The starting design is a 93-residue helical minibinder set against a bacterial acyltransferase.

Target sequence: MPLIRLMFAVHGVAWGRHWRIFGMPIIQRHRGSTIMLGDGLELRSWKASNPLAPSHPVVLATRRASARIQVGHGCGFTGATIVAATSVIIGDRVLVGANSTIVDTDFHPLTRAGREADILAGACAPVTIHDDAFIGMHCLILKGVTIGANSVIAAGSVVTRDVPPNVIAAGNPARVVKTL

Starting design: SENERHVEAMRMVVDYFVAFALDPGTDDAVMRRRIENFRAEIEAEAEHLPGGEALLAAEKRLLDLAIQLFSTSDPGEKLRLIAALRQLVRENE

Folding the sequences together gives this model.
Amino acid sequence: MPLIRLMFAVHGVAWGRHWRIFGMPIIQRHRGSTIMLGDGLELRSWKASNPLAPSHPVVLATRRASARIQVGHGCGFTGATIVAATSVIIGDRVLVGANSTIVDTDFHPLTRAGREADILAGACAPVTIHDDAFIGMHCLILKGVTIGANSVIAAGSVVTRDVPPNVIAAGNPARVVKTL
Amino acid sequence: SENERHVEAMRMVVDYFVAFALDPGTDDAVMRRRIENFRAEIEAEAEHLPGGEALLAAEKRLLDLAIQLFSTSDPGEKLRLIAALRQLVRENE
């Protein structure tokens, strides 16, 4: 356990209280950016005996000096990937299922001319996931999306638009399928 | 497999220290301070808090070498310390 905590320290990510970290996560913090993680965090990066175990470590990455990842208290991630070029904000008690990806950027421009000019100038827009949301396994949460409190994203969904609170959304693209 | 996970963690940490030490954008004083603060925090918790976990001898040696690595501006000394860190990982395999 001390070596995992040391890795957070060397990347400038404060260690929170009551953390449970299983396996070494991948941290790629851009210089100047912020990764702030609340208390009670659970990260599962190693394969468990469960067939729904992660296929890769949890990844927390910031791509620009102005980027931030902020995670509230009591969250749990299993092999999730979070990439911020501007802002990914996750509230309290959010669960992110195995191998789901949350990204606030296209990474690269959508046009050939744009990529030739600056391959790293992909559009970005903040992602917000409110308290008590449950992101199922193998989901993709795309730039600019807000997921409302207590909502569930069904496994395998691709979320391209805001999801209101207290619903289940499913599919590619995800749509509201039930009110909770 | 506990020992294998520990050695793999040591290797990963050393790889990060090497990458930071060779990156001209790294602020060595900031890195040193982070490592020193980490050691102080772990040692205080091990002494004063229930369930505090003490550093192993290999981990203490790793931190000592890393602090030296970010305390020198001499490229030759940096390379020597990098080699010492990698040797420490090999000795624990």
């Amino acid at each position: 356990m001390p070596l995992i905590r040391l890795m957070f320290a060397v990347h400038g990510v404060a260690w929170g209280r009551h953390w449970r970290i299983f396996g070494m996560p991948i941290i790629q913090r851009h210089r100047g950016s912020t990764i702030m993680l609340g208390d009670g965090l659970e990260l599962r990066s190693w394969k468990a005996s469960n067939p729904l175990a992660p296929s890769h470590p949890v990844v927390l990455a910031t791509r620009r000096a102005s980027a931030r990842i902020q995670v509230g208290h009591g969250c749990g991630f299993t092999g999730a990937t979070i990439v911020a070029a501007t802002s990914v904000i996750i509230g309290d008690r959010v669960l992110v299922g195995a191998n789901s990806t949350i990204v606030d950027t296209d990474f690269h421009p959508l046009t050939r001319a744009g990529r030739e000019a600056d391959i790293l100038a992909g559009a970005c827009a903040p992602v917000t996931i409110h308290d008590d949301a449950f992101i199922g396994m193998h989901c993709l949460i795309l730039k600019g999306v807000t997921i409302g409190a207590n909502s569930v994203i069904a496994a395998g969904s691709v979320v391209t638009r805001d999801v209101p609170p207290n619903v289940i959304a499913a599919g590619n693209p995800a749509r509201v399928v039930k009110t909770l | 497999s506990e020992n294998e996970r520990h050695v793999e963690a040591m290797r990963m940490v050393v790889d990060y220290f090497v990458a930071f030490a060779l990156d001209p954008g790294t602020d060595d004083a900031v890195m040193r301070r982070r490592i020193e603060n980490f050691r102080a925090e772990i040692e205080a918790e091990a002494e004063h808090l229930p369930g505090g976990e003490a550093l192993l001898a290999a981990e203490k040696r790793l931190l000592d070498l890393a602090i030296q690595l970010f305390s020198t501006s001499d490229p030759g000394e940096k390379l020597r310390l990098i080699a010492a860190l990698r040797q420490l990982v090999r000795e624990n395999e």

All structures and binding outcomes here are a model's predictions, and none comes from an assay.

Three binder helices gather around a mostly hydrophobic target helix running from Pro2 to His11. Helix 1 lies along target Leu3, Leu6, Met7, Val10 and His11, and reaches target Met24 and Trp46 in nearby loops. Helix 2 covers target Pro2, Leu6, Ala9 and Val10 and forms salt bridges with target Arg5, while helix 3 meets target Leu3 and Leu6. Below, residues belong to the binder unless marked as the target's, and each step edits the incumbent, the best design so far.

## Step 1

Problem: What does Arg34Met, in helix 2, do?

Solution: Predicted binding is greatly reduced. Arg34 rests against target Ala9, Val10 and Gly12 and hydrogen-bonds to the backbone of target Val10. Methionine's side chain cannot donate that bond, and the variant has no reliable placement. Arginine's contacts probably outweigh any repulsion from nearby target Arg29. The start remains the incumbent.

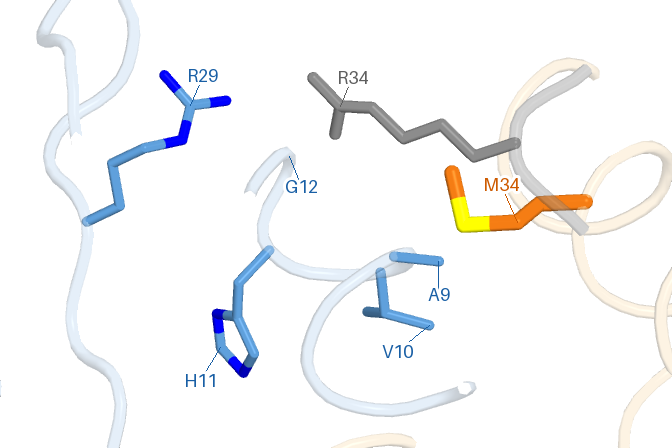
Arg34Met, with the old side chain gray, the new one orange, and target Ala9, Val10, Gly12 and Arg29 blue. Here and below, any dashes link polar atoms that lie close in one sampled model; the description keeps to bonds found in a majority of the models.

## Step 2

Problem: How does Val13Met, in helix 1, fare?

Solution: It comes out ahead in the prediction and becomes the incumbent. Val13 only grazes target Leu3, Leu6 and Met24, whereas methionine settles against target Leu6, Met7 and Met24. The larger nonpolar side chain seems to fill hydrophobic space that valine leaves open.

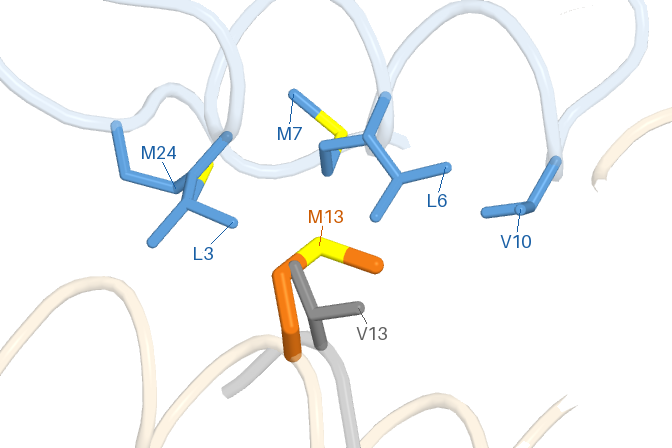
Val13Met among target Leu3, Leu6, Met7 and Met24.

## Step 3

Problem: What follows from Arg5Glu + His6Asp + Met12Ala + Thr26Phe, in helix 1 and the next loop?

Solution: The set is predicted to impair binding and is dropped. Glu5 and Ala12 still meet target Trp46 and Met24 respectively, but Asp6 scarcely reaches target Leu3, where His6 makes contact. Phe26 brushes target Arg31, and Glu59 picks up target Pro2. New acids beside hydrophobic surface and a smaller residue 12 may share the blame.

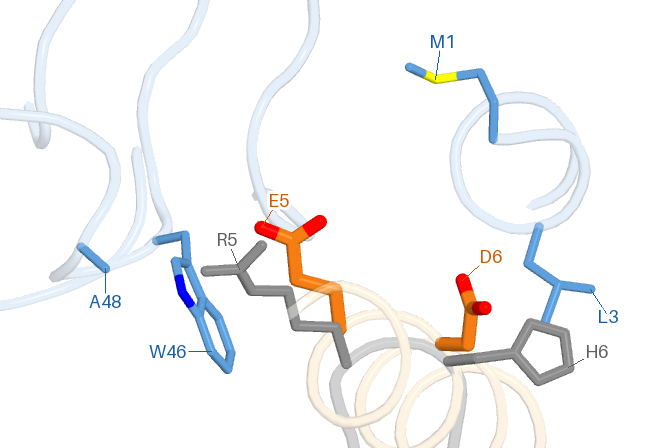
Arg5Glu + His6Asp near target Leu3 and Trp46.

## Step 4

Problem: How does Met13Tyr + Phe38Glu + Ile42Asp + Glu45Gln, across helices 1 and 2, compare?

Solution: It falls far behind in the prediction, with no dependable complex. In the incumbent, Met13 touches target Leu6, Met7 and Met24, Phe38 covers target Pro2, Arg5 and Leu6, and Ile42 and Glu45 engage target Arg5. Burying a charge in place of Phe38 is a plausible cost, though tyrosine's bulk or the removal of Glu45's salt bridge could also matter.

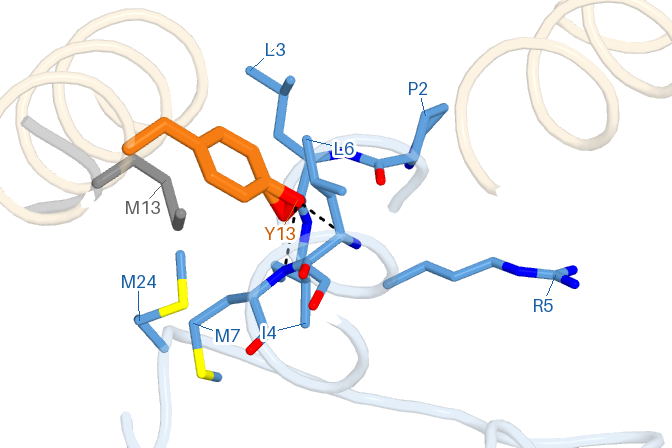
Met13Tyr beside target Leu3, Leu6, Met7 and Met24.

## Step 5

Problem: What is the effect of Met12Val + Leu55Arg + Glu59Arg + Leu62Lys, mostly in or just before helix 3?

Solution: The combination is computed to be strongly unfavorable, and no trustworthy pose emerges. Before the edits, Met12 meets target Met24, Leu55 meets target Pro2, and Glu59 lies against target Leu3, which Leu62 skims. Clustered positive charges likely suit this nonpolar end of the target helix poorly.

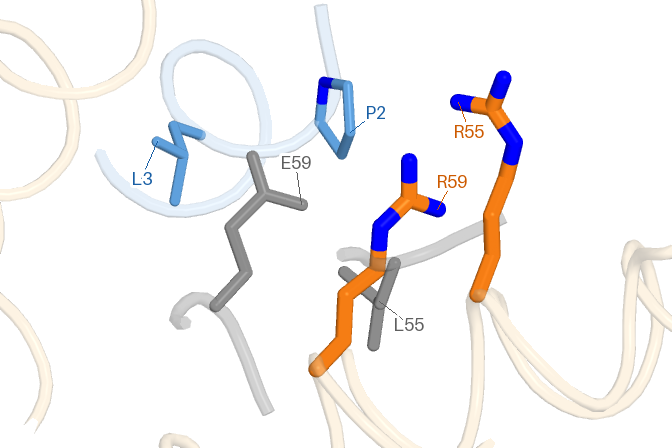
Glu59Arg + Leu55Arg by target Pro2 and Leu3.

## Step 6

Problem: What happens with Glu59Trp, in helix 3?

Solution: The variant is predicted to bind much more weakly. Glu59 lies against target Leu3, while with tryptophan the binder cannot be placed with confidence. A hydrophobic neighbor does not guarantee room for a large ring, and this site may be too tight for one.

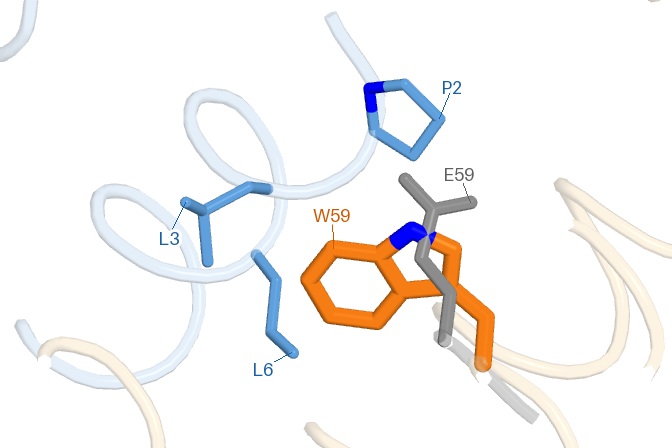
Glu59Trp with target Pro2, Leu3 and Leu6.

## Step 7

Problem: How does Arg5Lys + Ile35Lys + Leu62Ile + Leu63Lys, spread over all three helices, perform?

Solution: Predicted binding is sharply reduced, and the pose becomes uncertain. In the incumbent, Arg5 rests on target Trp46 and Leu63 on target Leu6, while Ile35 and Leu62 lightly touch target Val10 and Leu3 respectively. Lysines at 35 and 63 may bring charge into hydrophobic packing, but neither is tested alone.

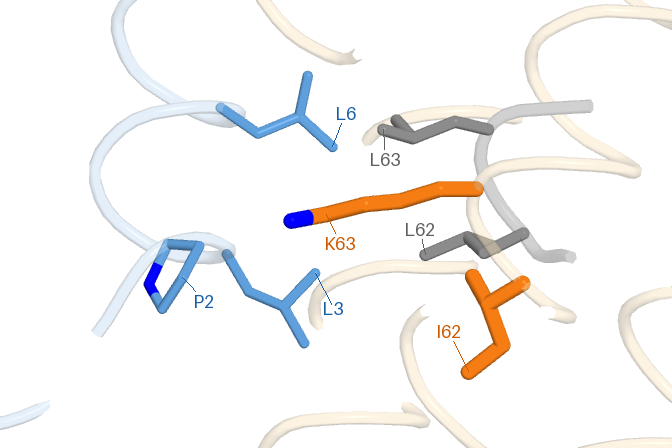
Leu63Lys + Leu62Ile, overlaid on the earlier design's pose, near target Pro2, Leu3 and Leu6.

## Step 8

Problem: What comes of Phe17Leu + Gly25Asp + Met31Ile + Ile42Glu, from helix 1 through helix 2?

Solution: Predicted binding is essentially unchanged, so the incumbent stays. Leu17 and Ile31 draw back from target Val10, and Asp25, like glycine, hardly touches target Arg31. Glu42 replaces isoleucine's packing on target Arg5 with a salt bridge, but Glu45 loses its own. Tyr16 gains target Met24 and a hydrogen bond to the backbone of target Ile27, and Ile35 gains target Leu6. Gains and losses appear to cancel.

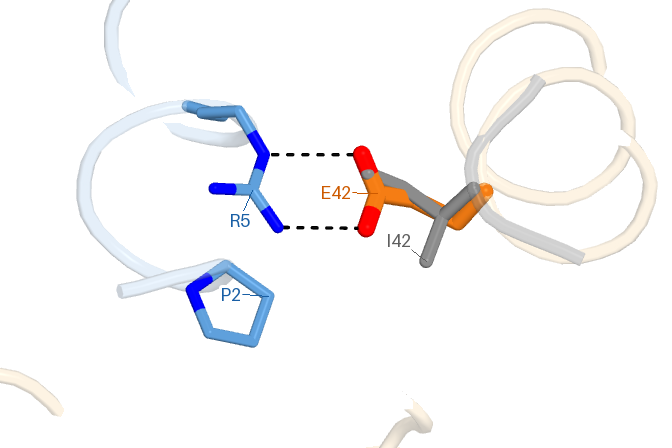
Ile42Glu beside target Pro2 and Arg5.

## Step 9

Problem: What does Ala9Val, in helix 1, do?

Solution: It comes out behind in the prediction. Alanine contacts target Leu3; valine adds target Met1 and Ile4, while His6 loses target Leu3. The contacts alone do not explain the result. Valine's branched side chain may fit awkwardly here, and it generally favors helices less than alanine does.

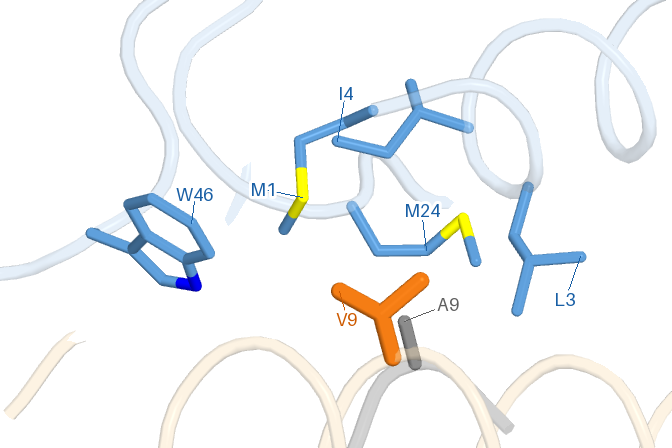
Ala9Val near target Met1, Leu3 and Ile4.

## Step 10

Problem: How does Glu59Arg, in helix 3, fare on its own?

Solution: It is predicted to impair binding severely. Residue 59 shifts from target Leu3 to target Pro2, and His6, Ile42 and Leu55 lose target Leu3, Arg5 and Pro2 respectively. As with tryptophan, added size or the missing negative charge may unsettle the wider interface. This edit could account for much of the loss in step 5.

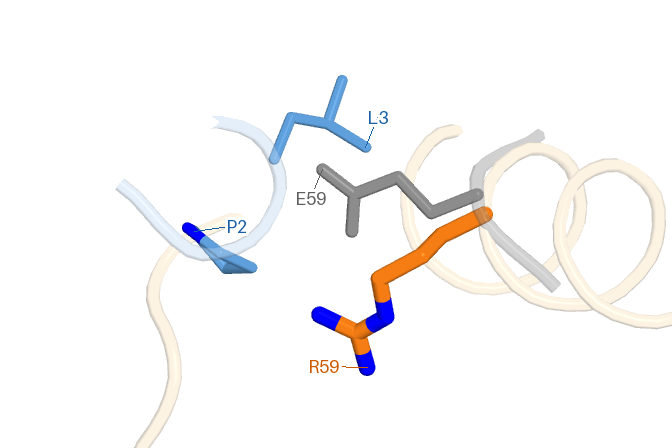
Glu59Arg next to target Pro2 and Leu3.

## Step 11

Problem: What is the result of Met10Phe, in helix 1?

Solution: The prediction puts it about level with the incumbent, and Met10 stays. Both side chains lie against target Leu3, suggesting that a flexible nonpolar chain and an aromatic ring serve similarly here.

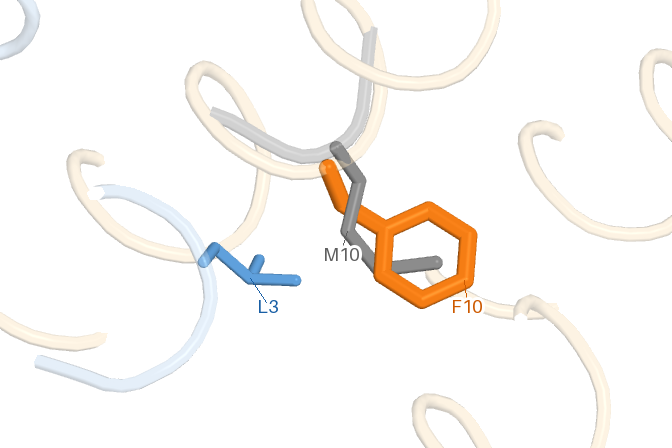
Met10Phe beside target Leu3.

## Step 12

Problem: How does Glu53Met, in the loop before helix 3, compare?

Solution: It is computed to be roughly neutral and is not kept. Methionine retains glutamate's contact with target Pro2 and adds target Met1, while His6 loses target Leu3. These contacts at the edge of the site may offset each other or simply count for little.

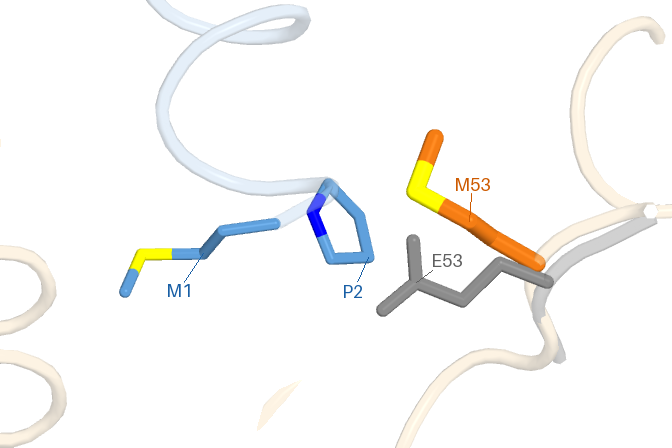
Glu53Met with target Met1 and Pro2.

## Step 13

Problem: What follows from Phe38Met, in helix 2?

Solution: Predicted binding is greatly reduced. Phe38 spreads across target Pro2, Arg5 and Leu6, and the methionine variant finds no convincing position on the target. Hydrophobicity alone seems insufficient; the broad, rigid ring probably supplies a shape that a flexible chain cannot.

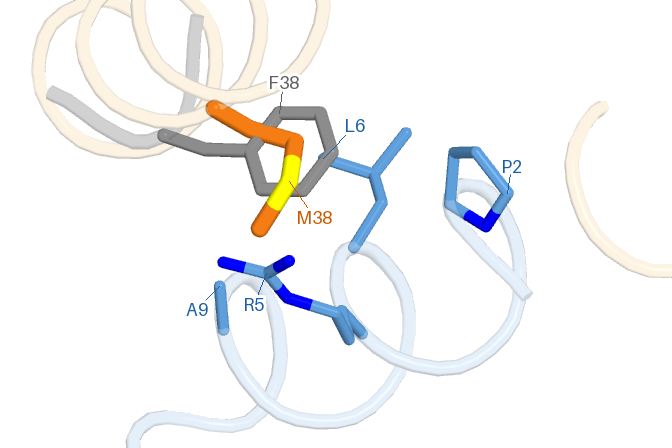
Phe38Met among target Pro2, Arg5, Leu6 and Ala9.

## Step 14

Problem: What happens with Met13Ile + Phe20Arg + Leu49Glu + Glu53Val, in helix 1 and the loop before helix 3?

Solution: The variant is predicted to bind more tightly and becomes the incumbent. Ile13 keeps target Leu6 and Met7 but gives up target Met24. Arg20 loses phenylalanine's contacts with target Val10 and His11, while Tyr16 gains target Val10. Val53 lets go of target Pro2, and residue 49 has no lasting target contact in either form.

These contacts do not readily explain the gain. Isoleucine may fit more snugly, or charges at 20 and 49 may suit exposed positions, but no single edit can be credited.

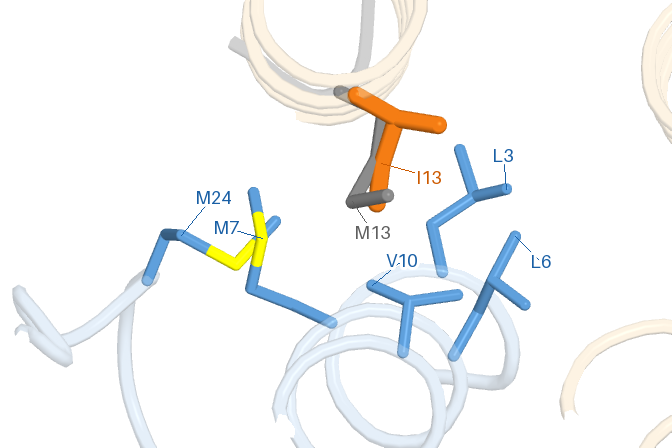
Met13Ile near target Leu6, Met7, Val10 and Met24.

## Step 15

Problem: What does Phe38Ile, in helix 2, do?

Solution: It comes out far behind in the prediction. Isoleucine keeps target Arg5, Leu6 and Ala9 but misses target Pro2, and Tyr16 loses target Met7. New contacts of Ile13 with target Leu3 and Val53 with target Pro2 do not compensate. Together with Phe38Met, this suggests that the ring's reach and flat shape matter.

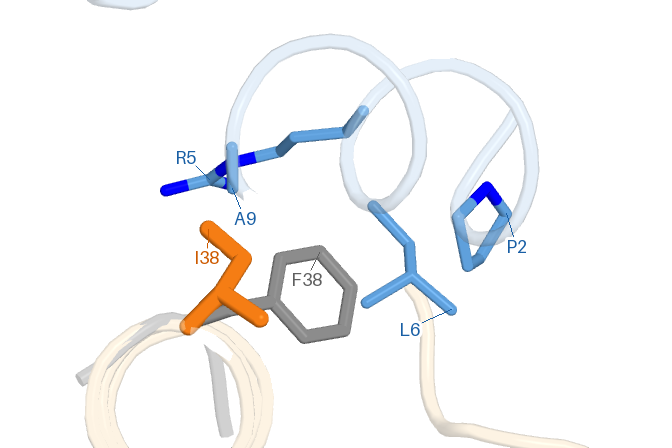
Phe38Ile with target Pro2, Arg5, Leu6 and Ala9.

## The resulting design

The best design is that of step 14, which differs from the start by Val13Ile + Phe20Arg + Leu49Glu + Glu53Val. Its predicted binding is greatly improved over the start, and its interface is modelled with confidence.

Final sequence: SENERHVEAMRMIVDYFVARALDPGTDDAVMRRRIENFRAEIEAEAEHEPGGVALLAAEKRLLDLAIQLFSTSDPGEKLRLIAALRQLVRENE

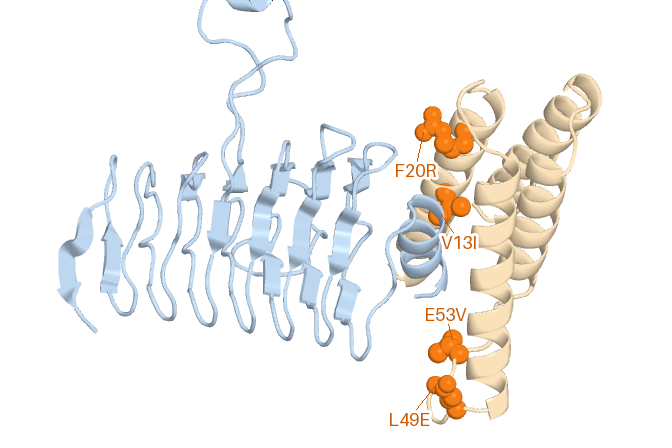
The whole final complex, with the target pale blue, the binder pale orange, and side chains that differ from the start as orange spheres.

## What this target wants

The predictions favor a nonpolar cradle around the target helix, with polar contacts at its rim. Single edits argue most clearly for an aromatic ring at 38 over target Pro2, Arg5, Leu6 and Ala9, arginine at 34 bonding to the backbone of target Val10, and glutamate at 59 beside target Leu3. They also favor a small alanine at 9.

Position 13 does best with a medium-sized hydrophobic side chain against target Leu6 and Met7: methionine, or isoleucine alongside its companion edits. The best design also retains Tyr16, Phe17, Met31 and Leu63 along the target helix, and the acids Glu41 and Glu45 facing target Arg5. Positions 10 and 53 appear more tolerant.

The predictions disfavor aliphatic replacements for Phe38, methionine at 34, bulky or positive residues at 59 and, on the less certain evidence of combined edits, charges in place of the hydrophobic residues at 35, 38, 55 and 63.